The target is the bacterial toxin HigB-1.

Target sequence (residues cited without a prefix): MIESFACKRTQRLFEGAGCSNSFRAFRRQAERKLQLLDSATTLDFLRSPPGNRLEALRGDRQGQYSIRINDQWRICFRFENGAAFDVEIVDYH

Starting antibody Fv (heavy chain H: and light chain L:, each numbered sequentially): VH: QVQLQQSGPRLVRPSQTLSLTCAISGDLIDSLFVEWSWIRQSPSRGLEWLGRTDVSIRWDNDYAVSVKSRITVNPDTSRNQFTLQLNSVTPEDTALYYCARKNDNDPDSDIWGQGTLVTVSS VL: QSALTQPASVSGSPGQSITISCTGTSSDVKNLYYLSWYQQHPDKAPKVLLYEVKQRPSGVSSRFSGSKSGNTASLTISGLQAEDQADYHCSSIDSDGLWVFGGGTKLTVL

This is the structural model for those sequences.
């Protein structure tokens, strides 16, 4: 379950309140991944399908995880007690 | 082994409704992360996606702008199939029609039906 | 007008390499994140050859490779074989989430 967002654009997309221009090219893929994240009660749930490329992040994002939208964009989040926090779509180029 | 089996008439008169059925075996129409589409192919326009349904999510169906006013895609979970209805057809709707399964999270599992050639003429 | 542009035809001899281009012609398809390639033999449904620009499904020969630069994706077929003679289609997802196809390219193996 998603409990919080770190990004208003990500929150609006998840809540059906609109899609920013920066997300238009992958809007539906991002919406599906956010729905997957909202359904997750364990990190292992997010390992499937393998195209998610679930990853524990390092450096400035240590303590976070990501799942892949495409080669450039990821969803970053914290995952604690069966819930996702600080959820944000991030440009990773 | 997922298979898509198409059925429906091969000749439709202008102004009538074209109706095709795609029966699914080896998968469920409500499988997660799967969308079910209709695509058509003609010599003049090539491949043309028409619309999709995804019964596992809360979104409305999506339809191509060119046919949006005339098309309906109907899922049927009890029969594990989905249908295409295209209203008010003209000879320009003559094409080879395909149904297809697409999984955005595993695209190498795309499955297409065998194709149905539909002729619209008097 | 197609949002994805492909050459109408290309040709090559057995053993050569050929490249087929697919160019996004509008702001709706210029990023090509979900660009796929389909191979279609006569009287057969299209079969996915590459997805997400360069990823090969299991069972697809490594002779097929993909790349992109800017708003143009490329399919390269190395070691061309007679069985590669087919139609090749690119597809992508536009900014409204709609699936779009290129006009197709007929490959002739001489």
């Amino acid at each position: 379950m998603i409990e919080s967002f770190a990004c208003k654009r990500t929150q609006r997309l998840f809540e059906g309140a609109g899609c920013s221009n920066s997300f238009r090219a992958f809007r539906r893929q991002a919406e599906r991944k956010l729905q997957l994240l909202d359904s997750a009660t364990t990190l292992d749930f997010l390992r499937s399908p393998p195209g998610n490329r679930l990853e524990a992040l390092r450096g400035d994002r240590q303590g976070q995880y990501s799942i892949r939208i495409n080669d450039q964009w990821r969803i970053c989040f914290r995952f604690e007690n069966g819930a996702a926090f600080d959820v944000e779509i991030v440009d990773y180029h | 082994q997922v298979q898509l089996q198409q059925s429906g008439p091969r000749l439709v008169r202008p102004s009538q409704t074209l109706s095709l059925t795609c029966a699914i075996s080896g998968d469920l129409i409500d499988s997660l992360f799967v969308e079910w589409s209709w695509i058509r192919q003609s010599p003049s326009r090539g491949l043309e996606w028409l619309g999709r349904t995804d019964v596992s999510i809360r979104w409305d169906n999506d339809y191509a702008v060119s046919v949006k006013s005339r098309i309906t895609v109907n899922p049927d979970t009890s029969r594990n199939q989905f249908t295409l209805q295209l209203n008010s057809v003209t000879p320009e709707d003559t094409a080879l029609y395909y149904c297809a399964r697409k999984n955005d999270n595993d695209p190498d599992s795309d499955i297409w039906g065998q194709g149905t050639l539909v002729t619209v003429s008097s | 007008q197609s949002a994805l542009t492909q050459p109408a035809s290309v040709s090559g001899s057995p053993g050569q390499s050929i490249t087929i281009s697919c160019t996004g012609t509008s702001s709706d398809v210029k990023n090509l994140y979900y660009l796929s390639w389909y191979q279609q033999h006569p009287d057969k449904a299209p079969k996915v050859l590459l997805y997400e620009v360069k990823q090969r499904p299991s069972g697809v020969s490594s002779r097929f490779s993909g790349s992109k630069s800017g708003n143009t994706a490329s399919l390269t077929i190395s070691g061309l074989q007679a069985e590669d003679q087919a139609d090749y289609h690119c597809s992508s997802i536009d900014s409204d989430g709609l699936w779009v196809f290129g006009g197709g390219t007929k490959l002739t193996v001489l």

All structures and binding effects here are computed rather than measured, and it would take experiments to confirm them.

Problem: With the starting design as the reference, what does H:I57V/L:Y34Q/L:D94T do?

Solution: Predicted affinity is lower, so the reference stays. In the reference, H:I57 in CDR-H2 rests on Q35, and L:D94 in CDR-L3 grazes R24 and A25. L:Y34 in CDR-L1 lies against F26, Q29 and N70 and hydrogen-bonds to the I69 backbone. The variant cannot be placed reliably on the target, so its contacts offer no explanation.

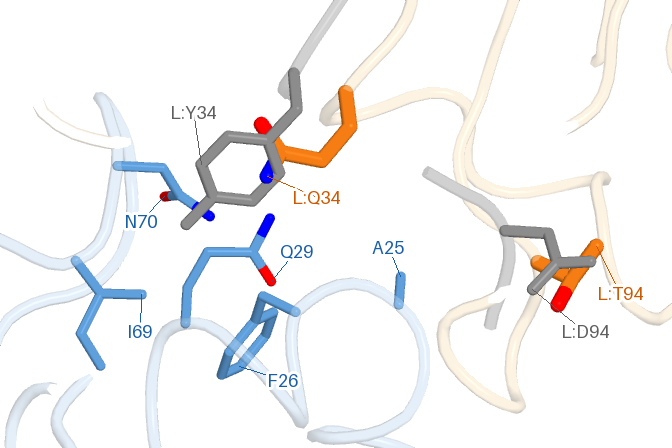
L:Y34Q and L:D94T with A25, F26, Q29, I69 and N70, showing old side chains in gray, new ones in orange and target residues in blue. Throughout, dashed lines are the polar contacts of just the one model drawn; the text counts only contacts that most of the models share.

Problem: How does H:F33L, in CDR-H1, fare?

Solution: It gives higher predicted affinity and becomes the reference. Phenylalanine leans on L36, whereas leucine also reaches R32 and P49, suggesting that a branched aliphatic side chain fits this patch better than a flat ring. Meanwhile, H:I57 shifts from Q35 to E31, and L:Y33 leaves A25.

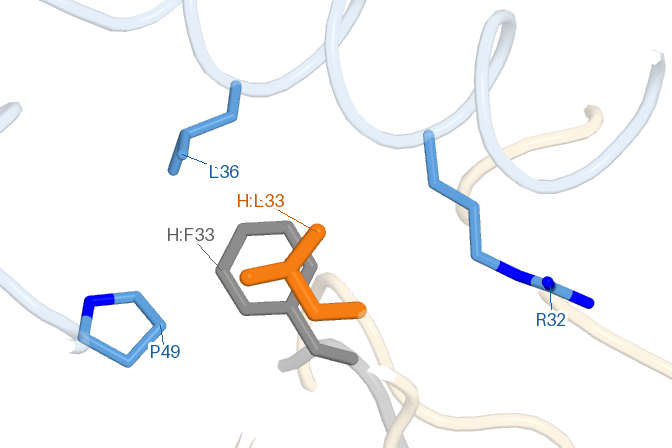
H:F33L beside the target's R32, L36 and P49.

Problem: What follows from L:S95F in CDR-L3?

Solution: Predicted affinity is about the same, and the mutation is not kept. Serine only skims R24 and A25, while phenylalanine settles against both and makes a backbone hydrogen bond to R24. Added contact need not bring a net benefit.

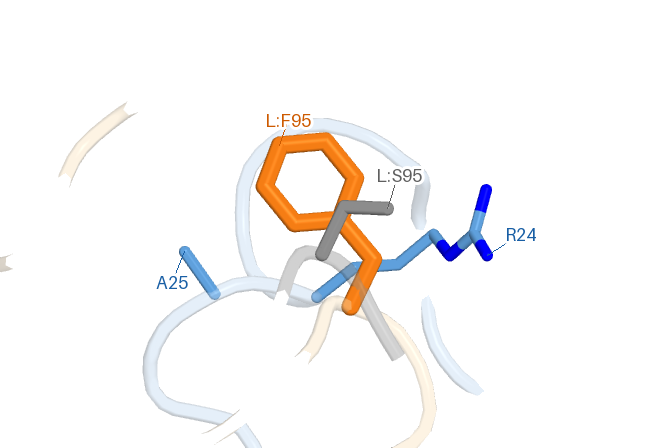
L:S95F with the target's R24 and A25.

Problem: How does L:Y34Q/L:Q55H/L:D94T, spanning the three light-chain CDRs, compare?

Solution: The reference holds, as this variant has lower predicted affinity. L:Q34 hydrogen-bonds to Q29 and the A25 backbone but gives up the tyrosine's packing and its bonds to I69 and N70. L:H55 gains a hydrogen bond to D71, and L:T94 remains marginal. Losing the ring plausibly outweighs the new bonds, although this variant does not isolate it.

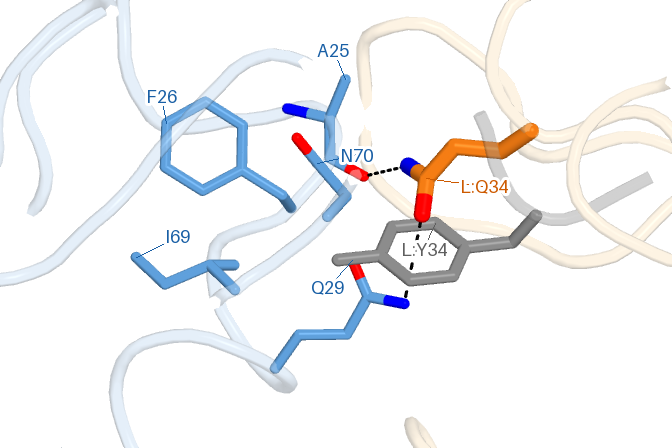
L:Y34Q among the target's A25, F26, Q29, I69 and N70.

Problem: What is the effect of L:I93V/L:S95D in CDR-L3?

Solution: Predicted affinity is higher, and both mutations are carried forward. L:V93, like the isoleucine, scarcely reaches A25 and Q29. L:D95 adds a backbone hydrogen bond to R24, and L:Y33 gains packing against A25 and F26. Phenylalanine made such a bond without benefit, so a negative charge near R24 may matter more, but either mutation could be responsible.

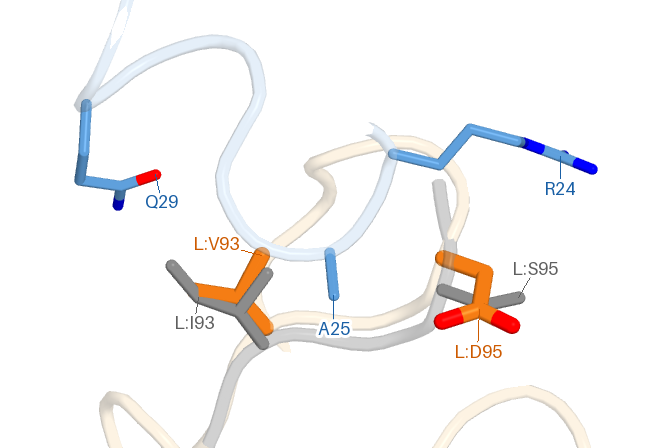
L:I93V and L:S95D with the target's R24, A25 and Q29.

Problem: Where does H:R52Q/L:V93M stand against this reference?

Solution: Its predicted affinity is lower, so it is set aside. H:R52 in CDR-H2 sits close to the like charges of R28 and R32, and glutamine replaces that apparent repulsion with a hydrogen bond to R32. L:M93 stays peripheral. L:D95 loses its backbone bond to R24 as L:D96 gains one to R27. These contacts do not clearly explain the decline.

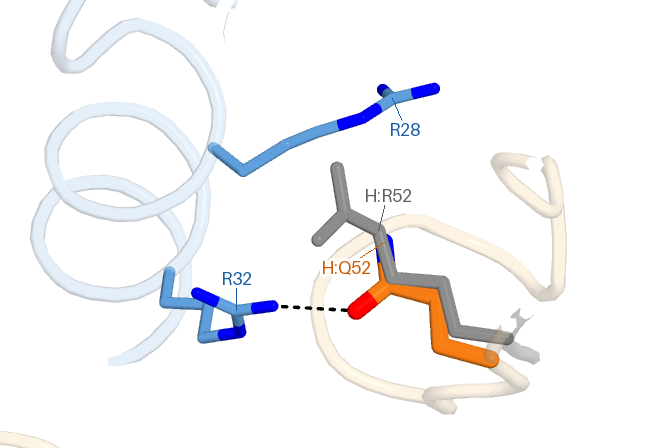
H:R52Q with the target's R28 and R32.

Problem: What does L:Y34Q do alone?

Solution: It lowers predicted affinity, and tyrosine stays. Glutamine touches and hydrogen-bonds to Q29 but loses F26, I69 and N70, while neighboring L:Y33 loses packing against F26 and W73. The tyrosine at L:34 therefore seems both to cover the target and to support the adjacent ring.

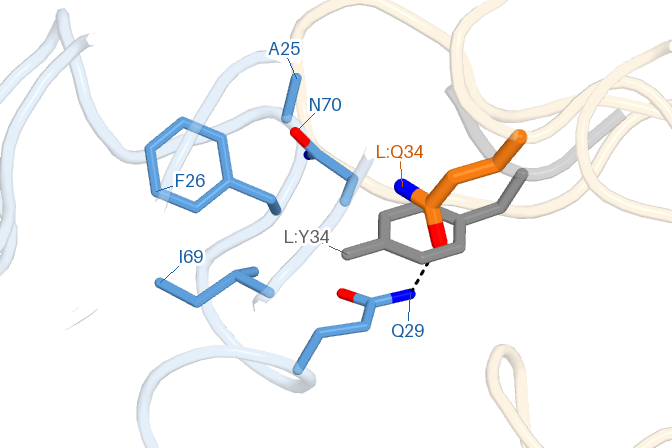
L:Y34Q with the target's A25, F26, Q29, I69 and N70.

Problem: What happens with H:R52Y/L:V93P?

Solution: Predicted affinity is far lower, leaving the reference in place. H:Y52 removes the positive charge and lies against R28, but H:D54 no longer packs against R32. L:P93 has as little target contact as valine. Proline might distort CDR-L3, or tyrosine might disturb CDR-H2, and this pair cannot separate the two.

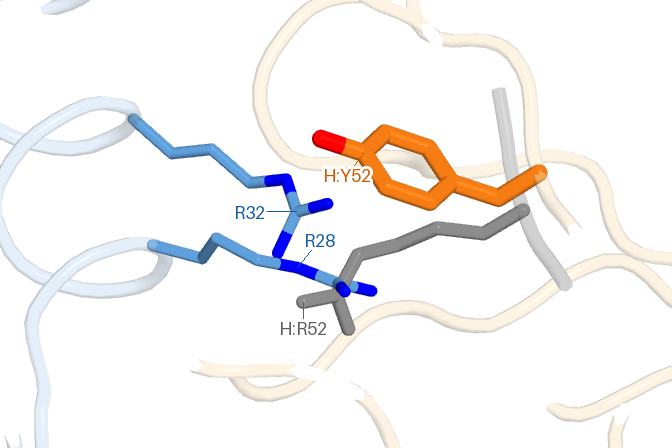
H:R52Y beside the target's R28 and R32.

Problem: How does the CDR-H2 pair H:D54M/H:I57L perform?

Solution: With much lower predicted affinity, it is dropped. H:M54 lies along R28 and R32 but cannot keep the aspartate's salt bridge to R32. H:L57 keeps E31, trades R32 for F14 and Q35, and adds a backbone hydrogen bond to Q35. Extra packing probably compensates poorly for putting a nonpolar side chain among arginines.

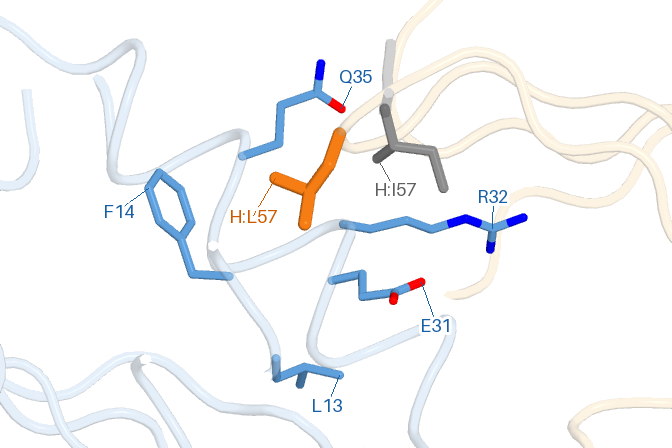
H:I57L with the target's L13, F14, E31, R32 and Q35.

Problem: What does L:Y34N change?

Solution: Predicted affinity comes out far lower, and the reference is retained. Asparagine offers only a hydrogen bond to Q29, and L:Y33 loses its packing against F26 and N70 and its bond to Q72. Despite contacts gained by CDR-H3 and CDR-L3, this short amide appears an even poorer substitute for the ring than glutamine.

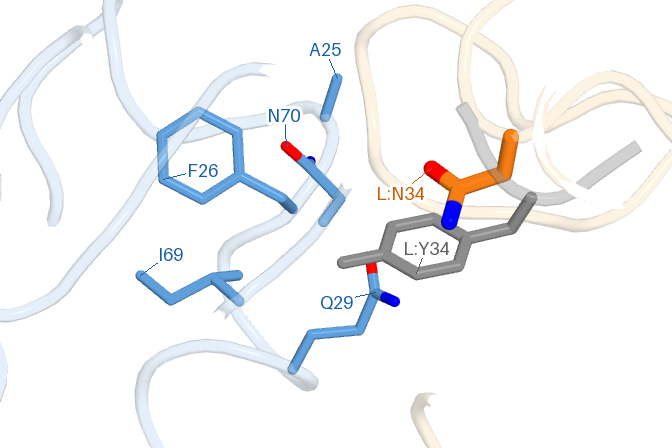
L:Y34N among the target's A25, F26, Q29, I69 and N70.

Problem: What results from H:I57T/H:R58N/L:D94I?

Solution: Higher predicted affinity makes this the new reference. H:T57 gives up the isoleucine's packing against E31 and R32, H:N58 loses a faint contact with F14, and L:I94 only brushes R24. The benefit may be indirect: H:S56 now meets Q35, and L:D96 gains packing against R27 and a backbone bond to R24, though L:D95 loses its own. No single mutation can be credited.

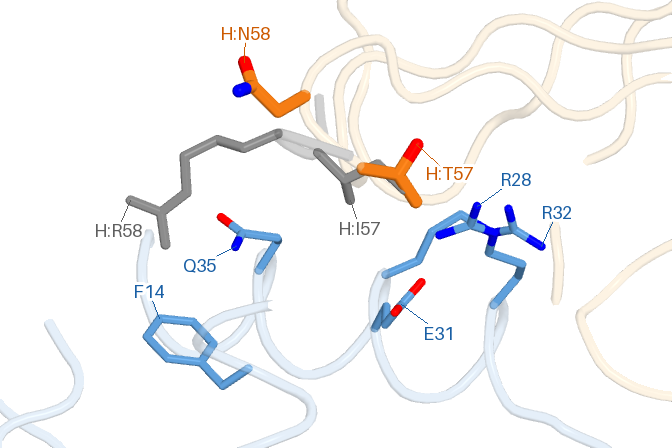
H:I57T and H:R58N with the target's F14, R28, E31, R32 and Q35.

Problem: How does H:D54Y/H:N105D/L:Y34Q compare?

Solution: It is far lower in predicted affinity and is not adopted. In CDR-H3, H:D105 replaces a hydrogen bond to K33 with salt bridges to K33 and R68. However, H:Y54 loses the salt bridge to R32, and L:Q34 holds only Q29. The binder also shifts, parting H:E35 from R32 and both H:L32 and H:L33 from L36. The local gains apparently cannot offset such broad losses.

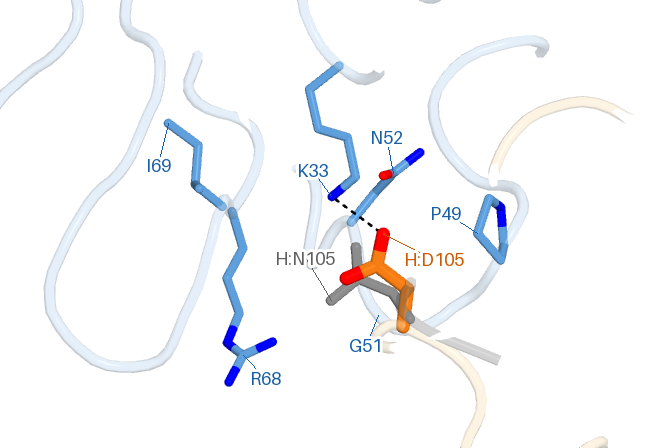
H:N105D with the target's K33, P49, G51, N52, R68 and I69.

Problem: What does H:L32I do in CDR-H1?

Solution: Predicted affinity is essentially unchanged, so leucine remains. Both isomers rest on L36, suggesting that this hydrophobic contact tolerates either branching pattern.

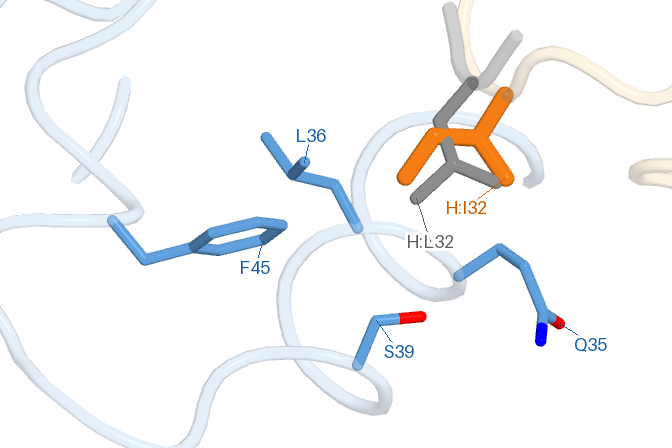
H:L32I with the target's Q35, L36, S39 and F45.

Problem: What is the outcome of H:D54T/L:K54N/L:D96Q?

Solution: Predicted affinity stays roughly level, and the reference is kept. H:T54 exchanges the salt bridge to R32 for a hydrogen bond, L:N54 in CDR-L2 loses a glancing contact with D71, and L:Q96 forfeits salt bridges to R24 and R27. In possible compensation, H:R52 moves away from R32 and H:T57 bonds to Q35. These salt bridges seem dispensable in this combination.

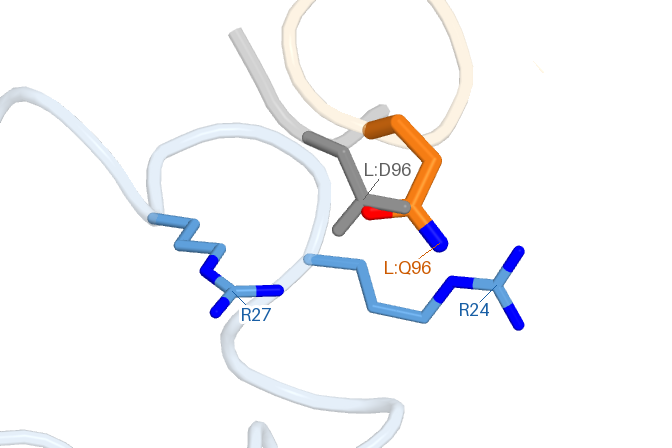
L:D96Q beside the target's R24 and R27.

Problem: How does H:S56T/L:Y33W/L:Y34R fare?

Solution: The variant has lower predicted affinity and is set aside. H:T56 preserves the serine's contacts with R32 and Q35. L:W33 keeps most of the tyrosine's packing but loses A25 and the hydrogen bonds to Q72 and W73. L:R34 loses that position's packing and bonds and brings positive charge near R32. The CDR-L1 mutations are the likelier causes, though neither is isolated.

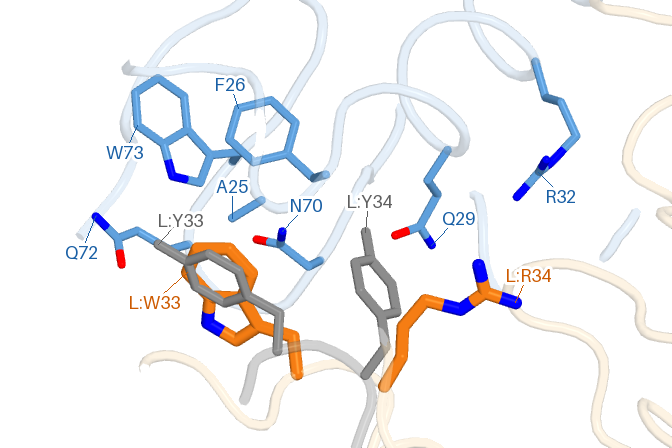
L:Y33W and L:Y34R with the target's A25, F26, Q29, R32, N70, Q72 and W73.

The best design overall carries H:F33L/H:I57T/H:R58N/L:I93V/L:D94I/L:S95D. Its predicted affinity is far higher than the starting design's, and its interface is modelled with confidence.

Its sequence: VH: QVQLQQSGPRLVRPSQTLSLTCAISGDLIDSLLVEWSWIRQSPSRGLEWLGRTDVSTNWDNDYAVSVKSRITVNPDTSRNQFTLQLNSVTPEDTALYYCARKNDNDPDSDIWGQGTLVTVSS VL: QSALTQPASVSGSPGQSITISCTGTSSDVKNLYYLSWYQQHPDKAPKVLLYEVKQRPSGVSSRFSGSKSGNTASLTISGLQAEDQADYHCSSVIDDGLWVFGGGTKLTVL

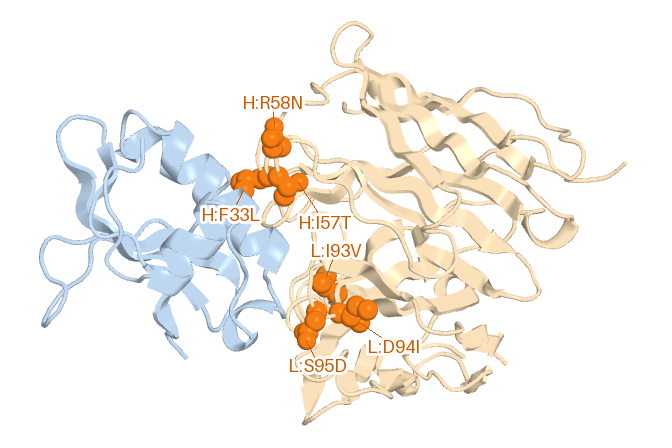
The whole final complex, with the target pale blue, the binder pale orange and side chains that differ from the start as orange spheres.

Against HigB-1, the predictions favor tyrosines at L:33 and L:34, whose rings and hydrogen bonds together engage F26, Q29, I69, N70, Q72 and W73. The evidence is clearest at L:34, where either amide alone lowers predicted affinity. They also favor aliphatic side chains against L36: leucine over phenylalanine at H:33, and leucine or isoleucine at H:32.

Acidic residues meet the target's arginines in the best model. H:E35, H:D54 and H:D104 pair with R32, H:D60 and H:D62 with R28, L:E52 with R68, and L:D96 with R24 and R27, although neutral polar residues at H:54 and L:96 are tolerated in one combination. L:V93 with L:D95, and H:T57 with H:N58 and L:I94, are supported only as sets.

The predictions argue against replacing L:Y34 and, on evidence from combined mutations only, against bulky residues at H:54 or changing H:R52 and L:V93 together. A new contact is best weighed against whatever packing and charge pairing it displaces.